An isoleucine in a loop of the target, a fimbrial protein from Providencia, is touched by three parts of the starting nanobody at once: CDR1, CDR3 and the framework. All structures and binding outcomes here come from computation, not measurement.

Target sequence: MRNLSLSIGCASNQNISYYLIGITDTSNSIFANTLSGTNAAKGVGIQLLRNGNVISANQNVQLGRVGTSSVSLGLSARYARTQGQAMAGKMRTVIGLGCFYL

Starting nanobody: EVQLVESGGGLVQPGGSLRLSCAASGGTFSYLLTGWFRQAPGKEREFVAAIFVSSGYTAYADSVKGRFTISADNSKNTAYLQMNSLKPEDTAVYYCAKRRYGGSQDWGQGTLVTVSS

In silico complex, binder last:
Amino acid sequence: MRNLSLSIGCASNQNISYYLIGITDTSNSIFANTLSGTNAAKGVGIQLLRNGNVISANQNVQLGRVGTSSVSLGLSARYARTQGQAMAGKMRTVIGLGCFYL
Amino acid sequence: EVQLVESGGGLVQPGGSLRLSCAASGGTFSYLLTGWFRQAPGKEREFVAAIFVSSGYTAYADSVKGRFTISADNSKNTAYLQMNSLKPEDTAVYYCAKRRYGGSQDWGQGTLVTVSS
């Protein structure tokens, strides 16, 4: 499990939510490894978690009121099995972040 | 469910080129991104390339970077994978996947690319 140091702030208090955007593998919660070839990890992808709970692609995560003091997105990352034989190697995923307020 | 249809696969000599297309049918959706994967016989499916549609940001697997180019035509809801300098190692079934705005990820059924003398 690896914590991600991502935070958000606003010029005025806003009720902020975010969601994760990316290509997933075998599950909507497992983001695909964007590396391939002999040195790339196989049979695994990356999951993101908040407060011990797995976050799926396009799942809305409510942060509540966010002002000029930054608020952590609370994300951590772990490997997760996809399909086939797991093989150690390099990992990379590309995840976009969508944010909105009410 | 929306059906993604890959096309453009075939047999090509090493060093040759192919252009794959991934078109969505069965509905009108806004897509956030398109990805290509491939699976060779006896191997695990692996990532090839992705494009985030609105920003134009692209990502490539190291093994194809510099040889493959992903692009999108939003007016046709179609993504393309231009494959140049093809090698026998590129032989695989190529699958596309598209992530809908606010929705699930759709998958195609695949198109075969064979690179052989």

Numbering runs sequentially along each chain rather than following an antibody scheme. That isoleucine is the target's Ile23, with Ile21, Gly22 and Thr24 alongside it. All mutations are in the binder, and each is made on the running best, initially the starting nanobody.

## Design 1: G103N

The G103N variant is predicted to associate about as readily as the running best, and is not kept. Gly103 in CDR3 hydrogen-bonds through its backbone to the target's Asn58. The asparagine variant has no reliable pose, so the fate of that bond is unknown.

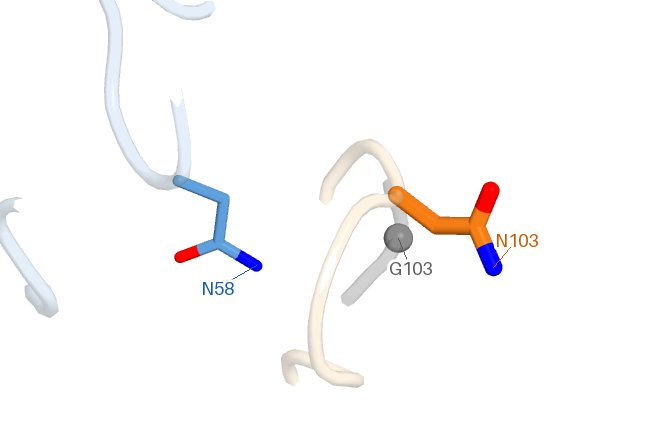
G103N beside the target's Asn58, with the old residue gray, the new one orange and target residues blue. Throughout, dashed lines are the polar contacts of just the one model drawn; the discussion ignores those that don't recur across predictions.

## Design 2: Y57N and R99K

With Y57N and R99K, the nanobody is a worse predicted binder. Tyr57 in CDR2 rests on the target's Val94, while Arg99 in CDR3 hydrogen-bonds to the target's Thr24, Asn28 and Gly22 backbone. The variant's placement is uncertain, and either mutation could be responsible.

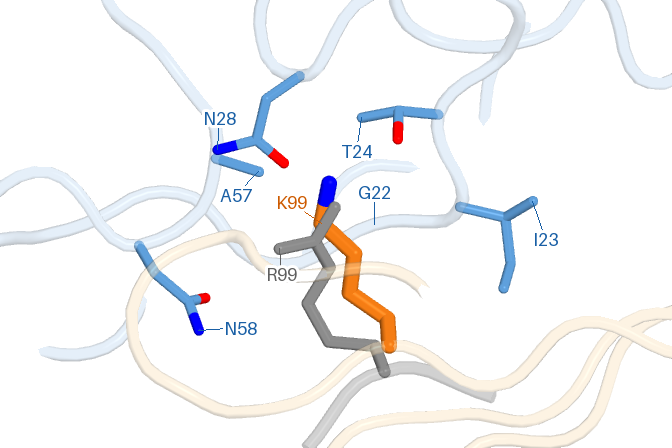
R99K, laid onto the earlier pose, near the target's Gly22, Thr24 and Asn28.

## Design 3: G103S

G103S appears beneficial to predicted binding and is carried forward. Serine keeps the backbone bond to the target's Asn58. Elsewhere, the binder's Arg99 gains packing against Ala57 and Asn58, and its Tyr101 against Tyr19. Serine is less flexible than glycine and may help settle CDR3.

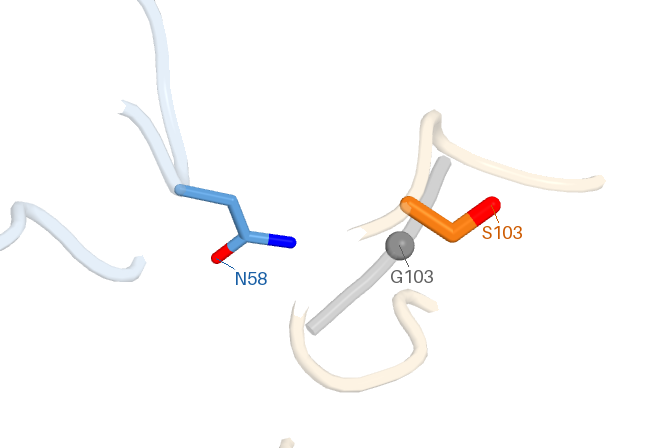
G103S beside the target's Asn58.

## Design 4: R100Y and G102Q

R100Y with G102Q is expected to leave binding much as it is, and neither is kept. Tyr100 makes the same backbone bond to the target's Asn58 as arginine does. Gly102 only grazes Asn58, and glutamine merely brushes it and Asn60. Neither CDR3 side chain seems to add much.

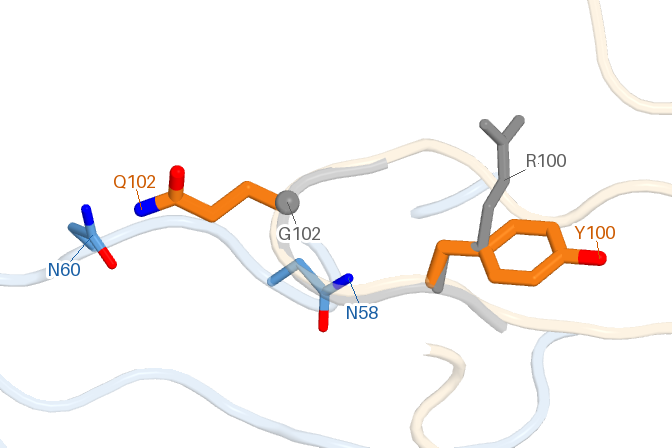
R100Y and G102Q near the target's Asn58 and Asn60.

## Design 5: R99K

Given R99K alone, the binder is predicted to bind far worse. No dependable pose emerges. Lysine keeps the charge but lacks the branched guanidinium group, so it probably cannot reproduce arginine's bonds to the target's Gly22, Thr24 and Asn28, yet still needs room.

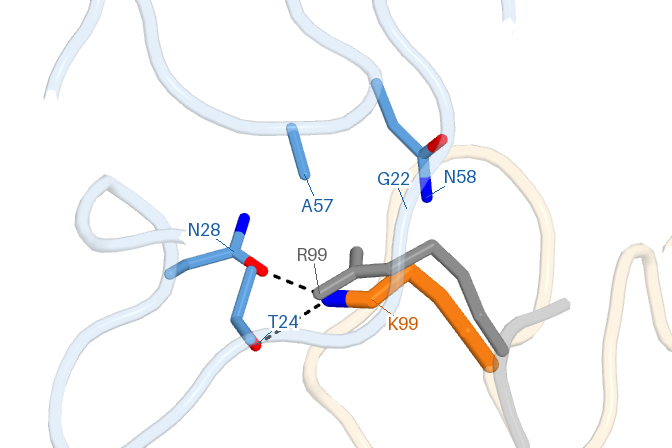
R99K among the target's Gly22, Thr24, Asn28, Ala57 and Asn58.

## Design 6: Q105D

The Q105D variant binds worse in the model. Gln105 in CDR3 lies against the target's Ile23 and Thr24, hydrogen-bonding to both the side chain and backbone of Thr24. The variant's pose is unresolved, but aspartate is shorter, charged and normally unable to donate a side-chain hydrogen bond, all plausible handicaps.

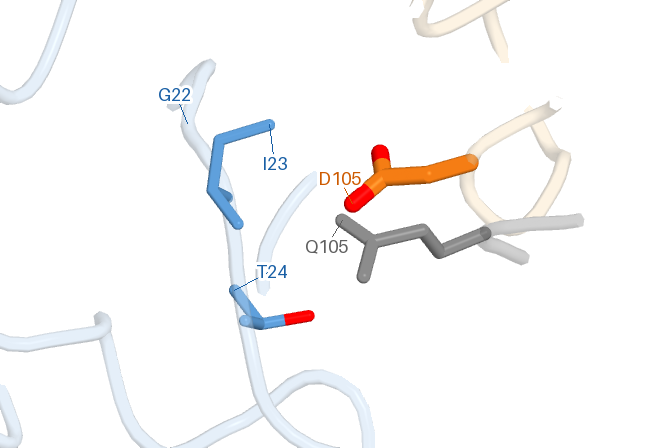
Q105D beside the target's Gly22, Ile23 and Thr24.

## Design 7: F52L and Q105G

The variant with F52L and Q105G is predicted to associate far less readily. Phe52 in CDR2 covers the target's Ile21, Val94 and Gly96. Leucine offers less surface, and glycine removes the side chain that bonds to Thr24. The complex is not reliably placed, and the two effects cannot be separated.

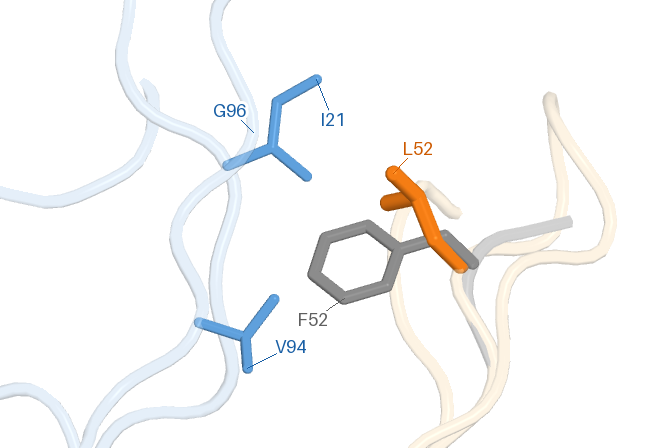
F52L, laid onto the earlier pose, near the target's Ile21, Val94 and Gly96.

## Design 8: R100H and S103P

With R100H and S103P, the nanobody is about as good a predicted binder, so the running best stands. His100 keeps the backbone bond to the target's Asn58, while the backbone bond at 103 moves from Asn58 to Asn28. The binder's Gly102 gains a backbone bond to Asn58, and its Ser63 bonds to Ser36. These rearrangements seem to balance out.

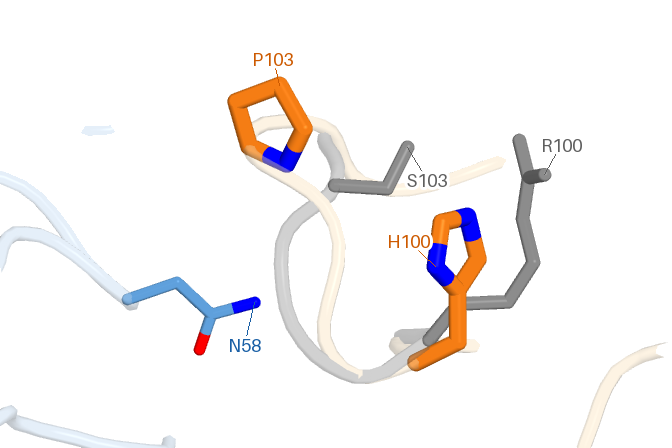
R100H and S103P near the target's Asn58.

## Design 9: G35R

G35R appears highly detrimental to predicted binding. Gly35 in CDR1 only skims the target's Ile23. No trustworthy pose is found for arginine, but a long, charged side chain probably has no room beside this hydrophobic residue.

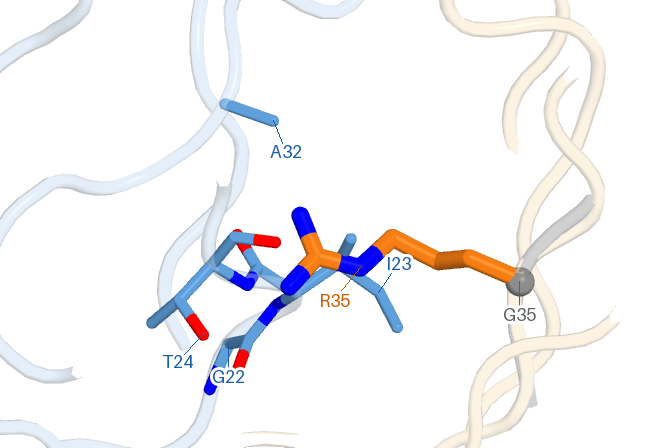
G35R, laid onto the earlier pose, near the target's Gly22, Ile23, Thr24 and Ala32.

## Design 10: L33G

L33G is expected to weaken binding. Leu33 in CDR1 sits against the target's Ile21, Gly22 and Ile23. The variant's pose is uncertain, though removing the side chain presumably leaves this hydrophobic stretch uncovered.

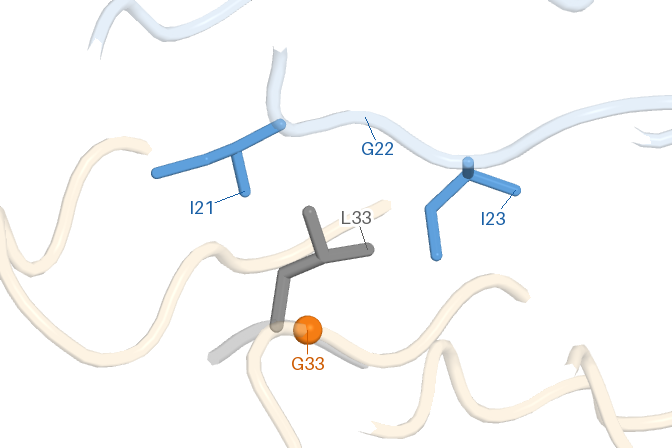
L33G beside the target's Ile21, Gly22 and Ile23.

## Design 11: L33M and Y101D

Given L33M and Y101D, the binder is predicted to bind worse. Methionine puts a longer, more flexible chain by the target's Ile21 and Ile23, and aspartate replaces the ring that meets its Tyr19. Either could hurt, and no firm pose is available to distinguish them.

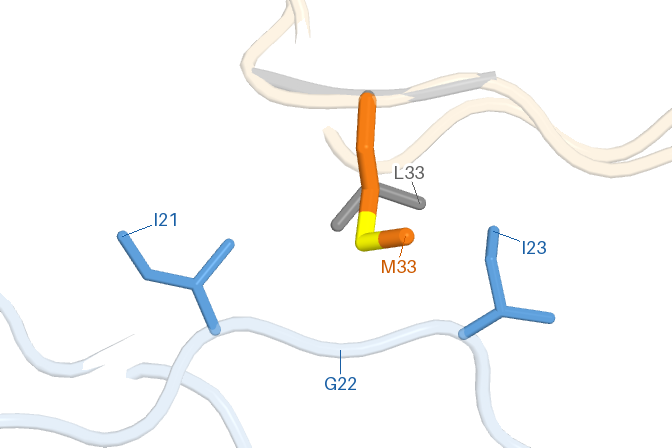
L33M beside the target's Ile21, Gly22 and Ile23.

## Design 12: F29S and L33V

The variant with F29S and L33V binds far better in the model, and both are carried forward. Position 29 in CDR1 makes no consistent target contact with either side chain, and Val33 touches the target's Ile21, Gly22 and Ile23 just as leucine does. The contacts do not explain the gain. Compact valine may fit better, or serine may alter the loop, but neither is tested alone.

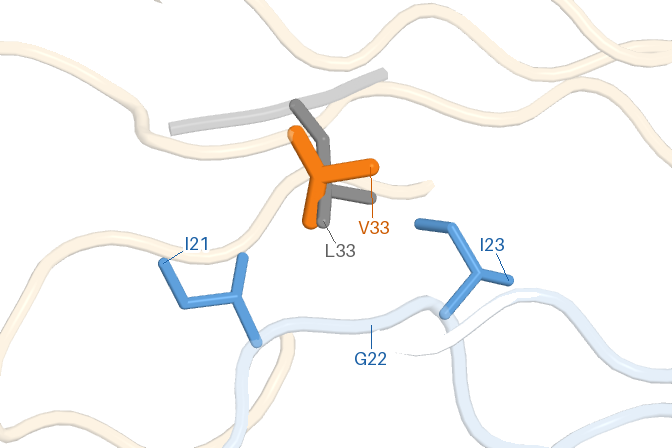
L33V beside the target's Ile21, Gly22 and Ile23.

## Design 13: F52M

The F52M variant is predicted to associate less readily. Phe52 now contacts the target's Ile21, Gly22, Val94 and Ile95. Methionine keeps the others but loses Gly22, suggesting that a broad, rigid ring covers this patch better than a flexible chain.

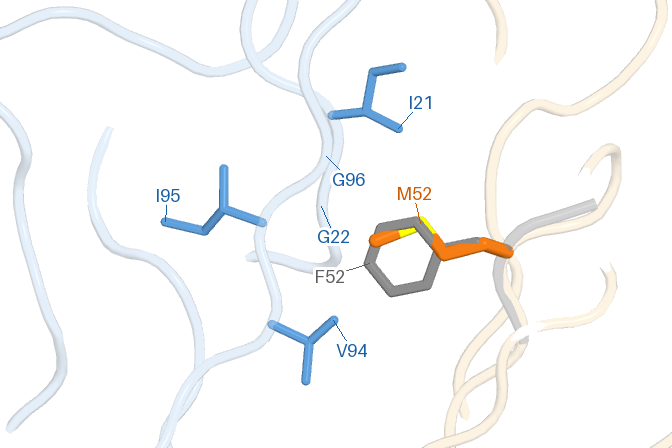
F52M among the target's Ile21, Gly22, Val94, Ile95 and Gly96.

## Design 14: R99W

With R99W, the nanobody is a far worse predicted binder, with no settled pose. Tryptophan probably cannot replace arginine's bonds to the target's Gly22, Thr24 and Asn28, and its bulky ring may crowd Ala57 and Asn58.

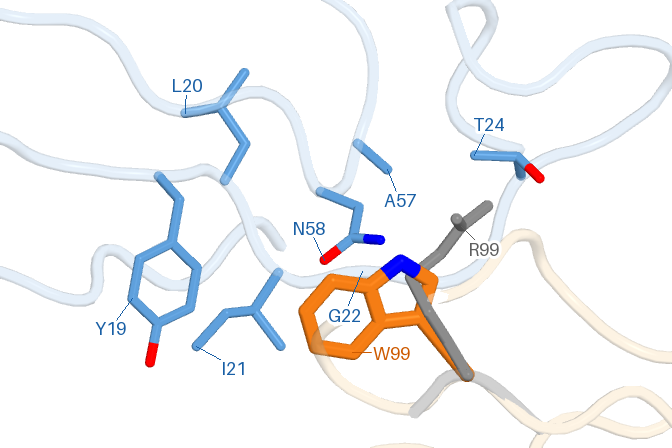
R99W near the target's Gly22, Thr24, Ala57 and Asn58.

## Design 15: R99G

R99G appears beneficial to predicted binding and is carried forward. Glycine gives up arginine's hydrogen bonds and only grazes the target's Asn58, and the binder's Arg100 and Ser103 lose their backbone bonds to Asn58. In exchange, the binder's Leu32 gains packing against Tyr19 and Asn58, and its Tyr101 against Phe100. Removing the side chain may let the loops settle differently, an option that lysine and tryptophan would not offer.

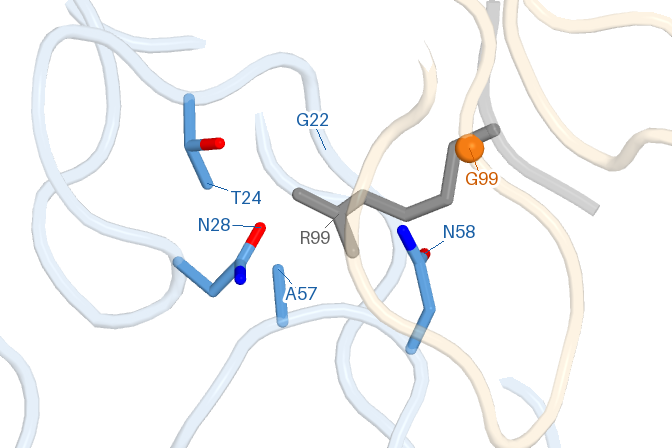
R99G among the target's Gly22, Thr24, Asn28, Ala57 and Asn58.

## Design 16: S103H

S103H is expected to leave binding about the same, and is not kept. Ser103 now only brushes the target's Ala57 and Gln59, and histidine makes no lasting contact, so there seems little to lose or gain.

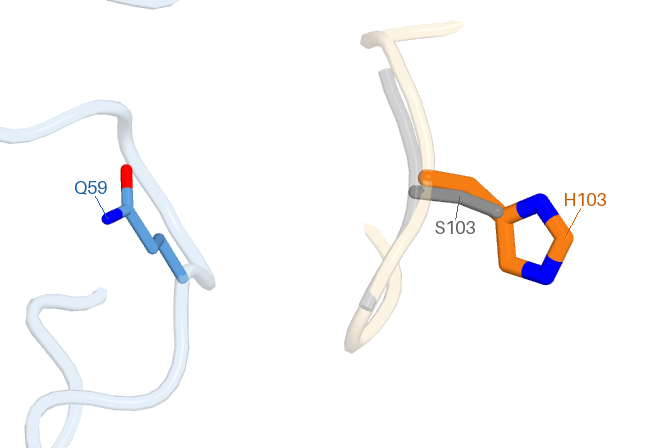
S103H near the target's Gln59.

## Design 17: G99E

Given G99E, the binder is predicted to bind worse. Glutamate bonds to the target's Gly22 backbone, and the binder's Arg100 and Ser103 regain their backbone bonds to Asn58. However, the binder's Leu32 loses its packing against Asn58, and its Ser104 loses a bond to Asn28. A side chain here seems to push CDR3 back toward its earlier arrangement.

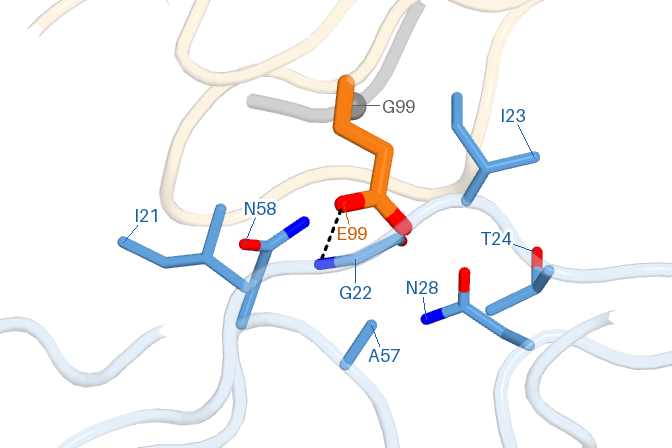
G99E near the target's Gly22, Thr24, Asn28 and Asn58.

## What the predictions favor

The overall best is design 15, which carries F29S, L33V, R99G and G103S. It is predicted to bind far better than the start, with a confidently modelled interface.

Final nanobody: EVQLVESGGGLVQPGGSLRLSCAASGGTSSYLVTGWFRQAPGKEREFVAAIFVSSGYTAYADSVKGRFTISADNSKNTAYLQMNSLKPEDTAVYYCAKGRYGSSQDWGQGTLVTVSS

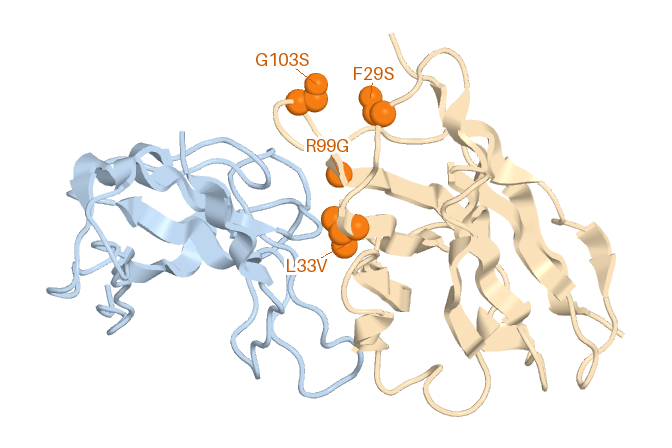
The final complex, target pale blue and binder pale orange, with side chains that differ from the start as orange spheres.

The predictions favor hydrophobic cover for the target's Ile21, Gly22, Ile23 and Val94. The binder supplies this with Leu32, a compact Val33 (whose gain comes together with Ser29), an aromatic Phe52, and Phe37 and Tyr57. Its Tyr101 adds a ring against the target's Tyr19, Asn60 and Phe100. Framework residues Glu44, Glu46 and Phe47 also make contact, though they are never varied.

The target's polar residues are met by CDR3. Gln105 offers a long, neutral amide to Thr24, Ser104 bonds to Asn28, and the Gly102 backbone bonds to Asn58. Position 99 does best as glycine, with arginine workable, while 100, 102 and 103 tolerate the substitutions tried.

The changes to avoid are lysine, tryptophan or glutamate at 99, arginine at 35, glycine at 33, methionine at 52 and aspartate at 105. As position 99 suggests, room for neighboring residues to pack can be worth more than a side chain's own hydrogen bonds.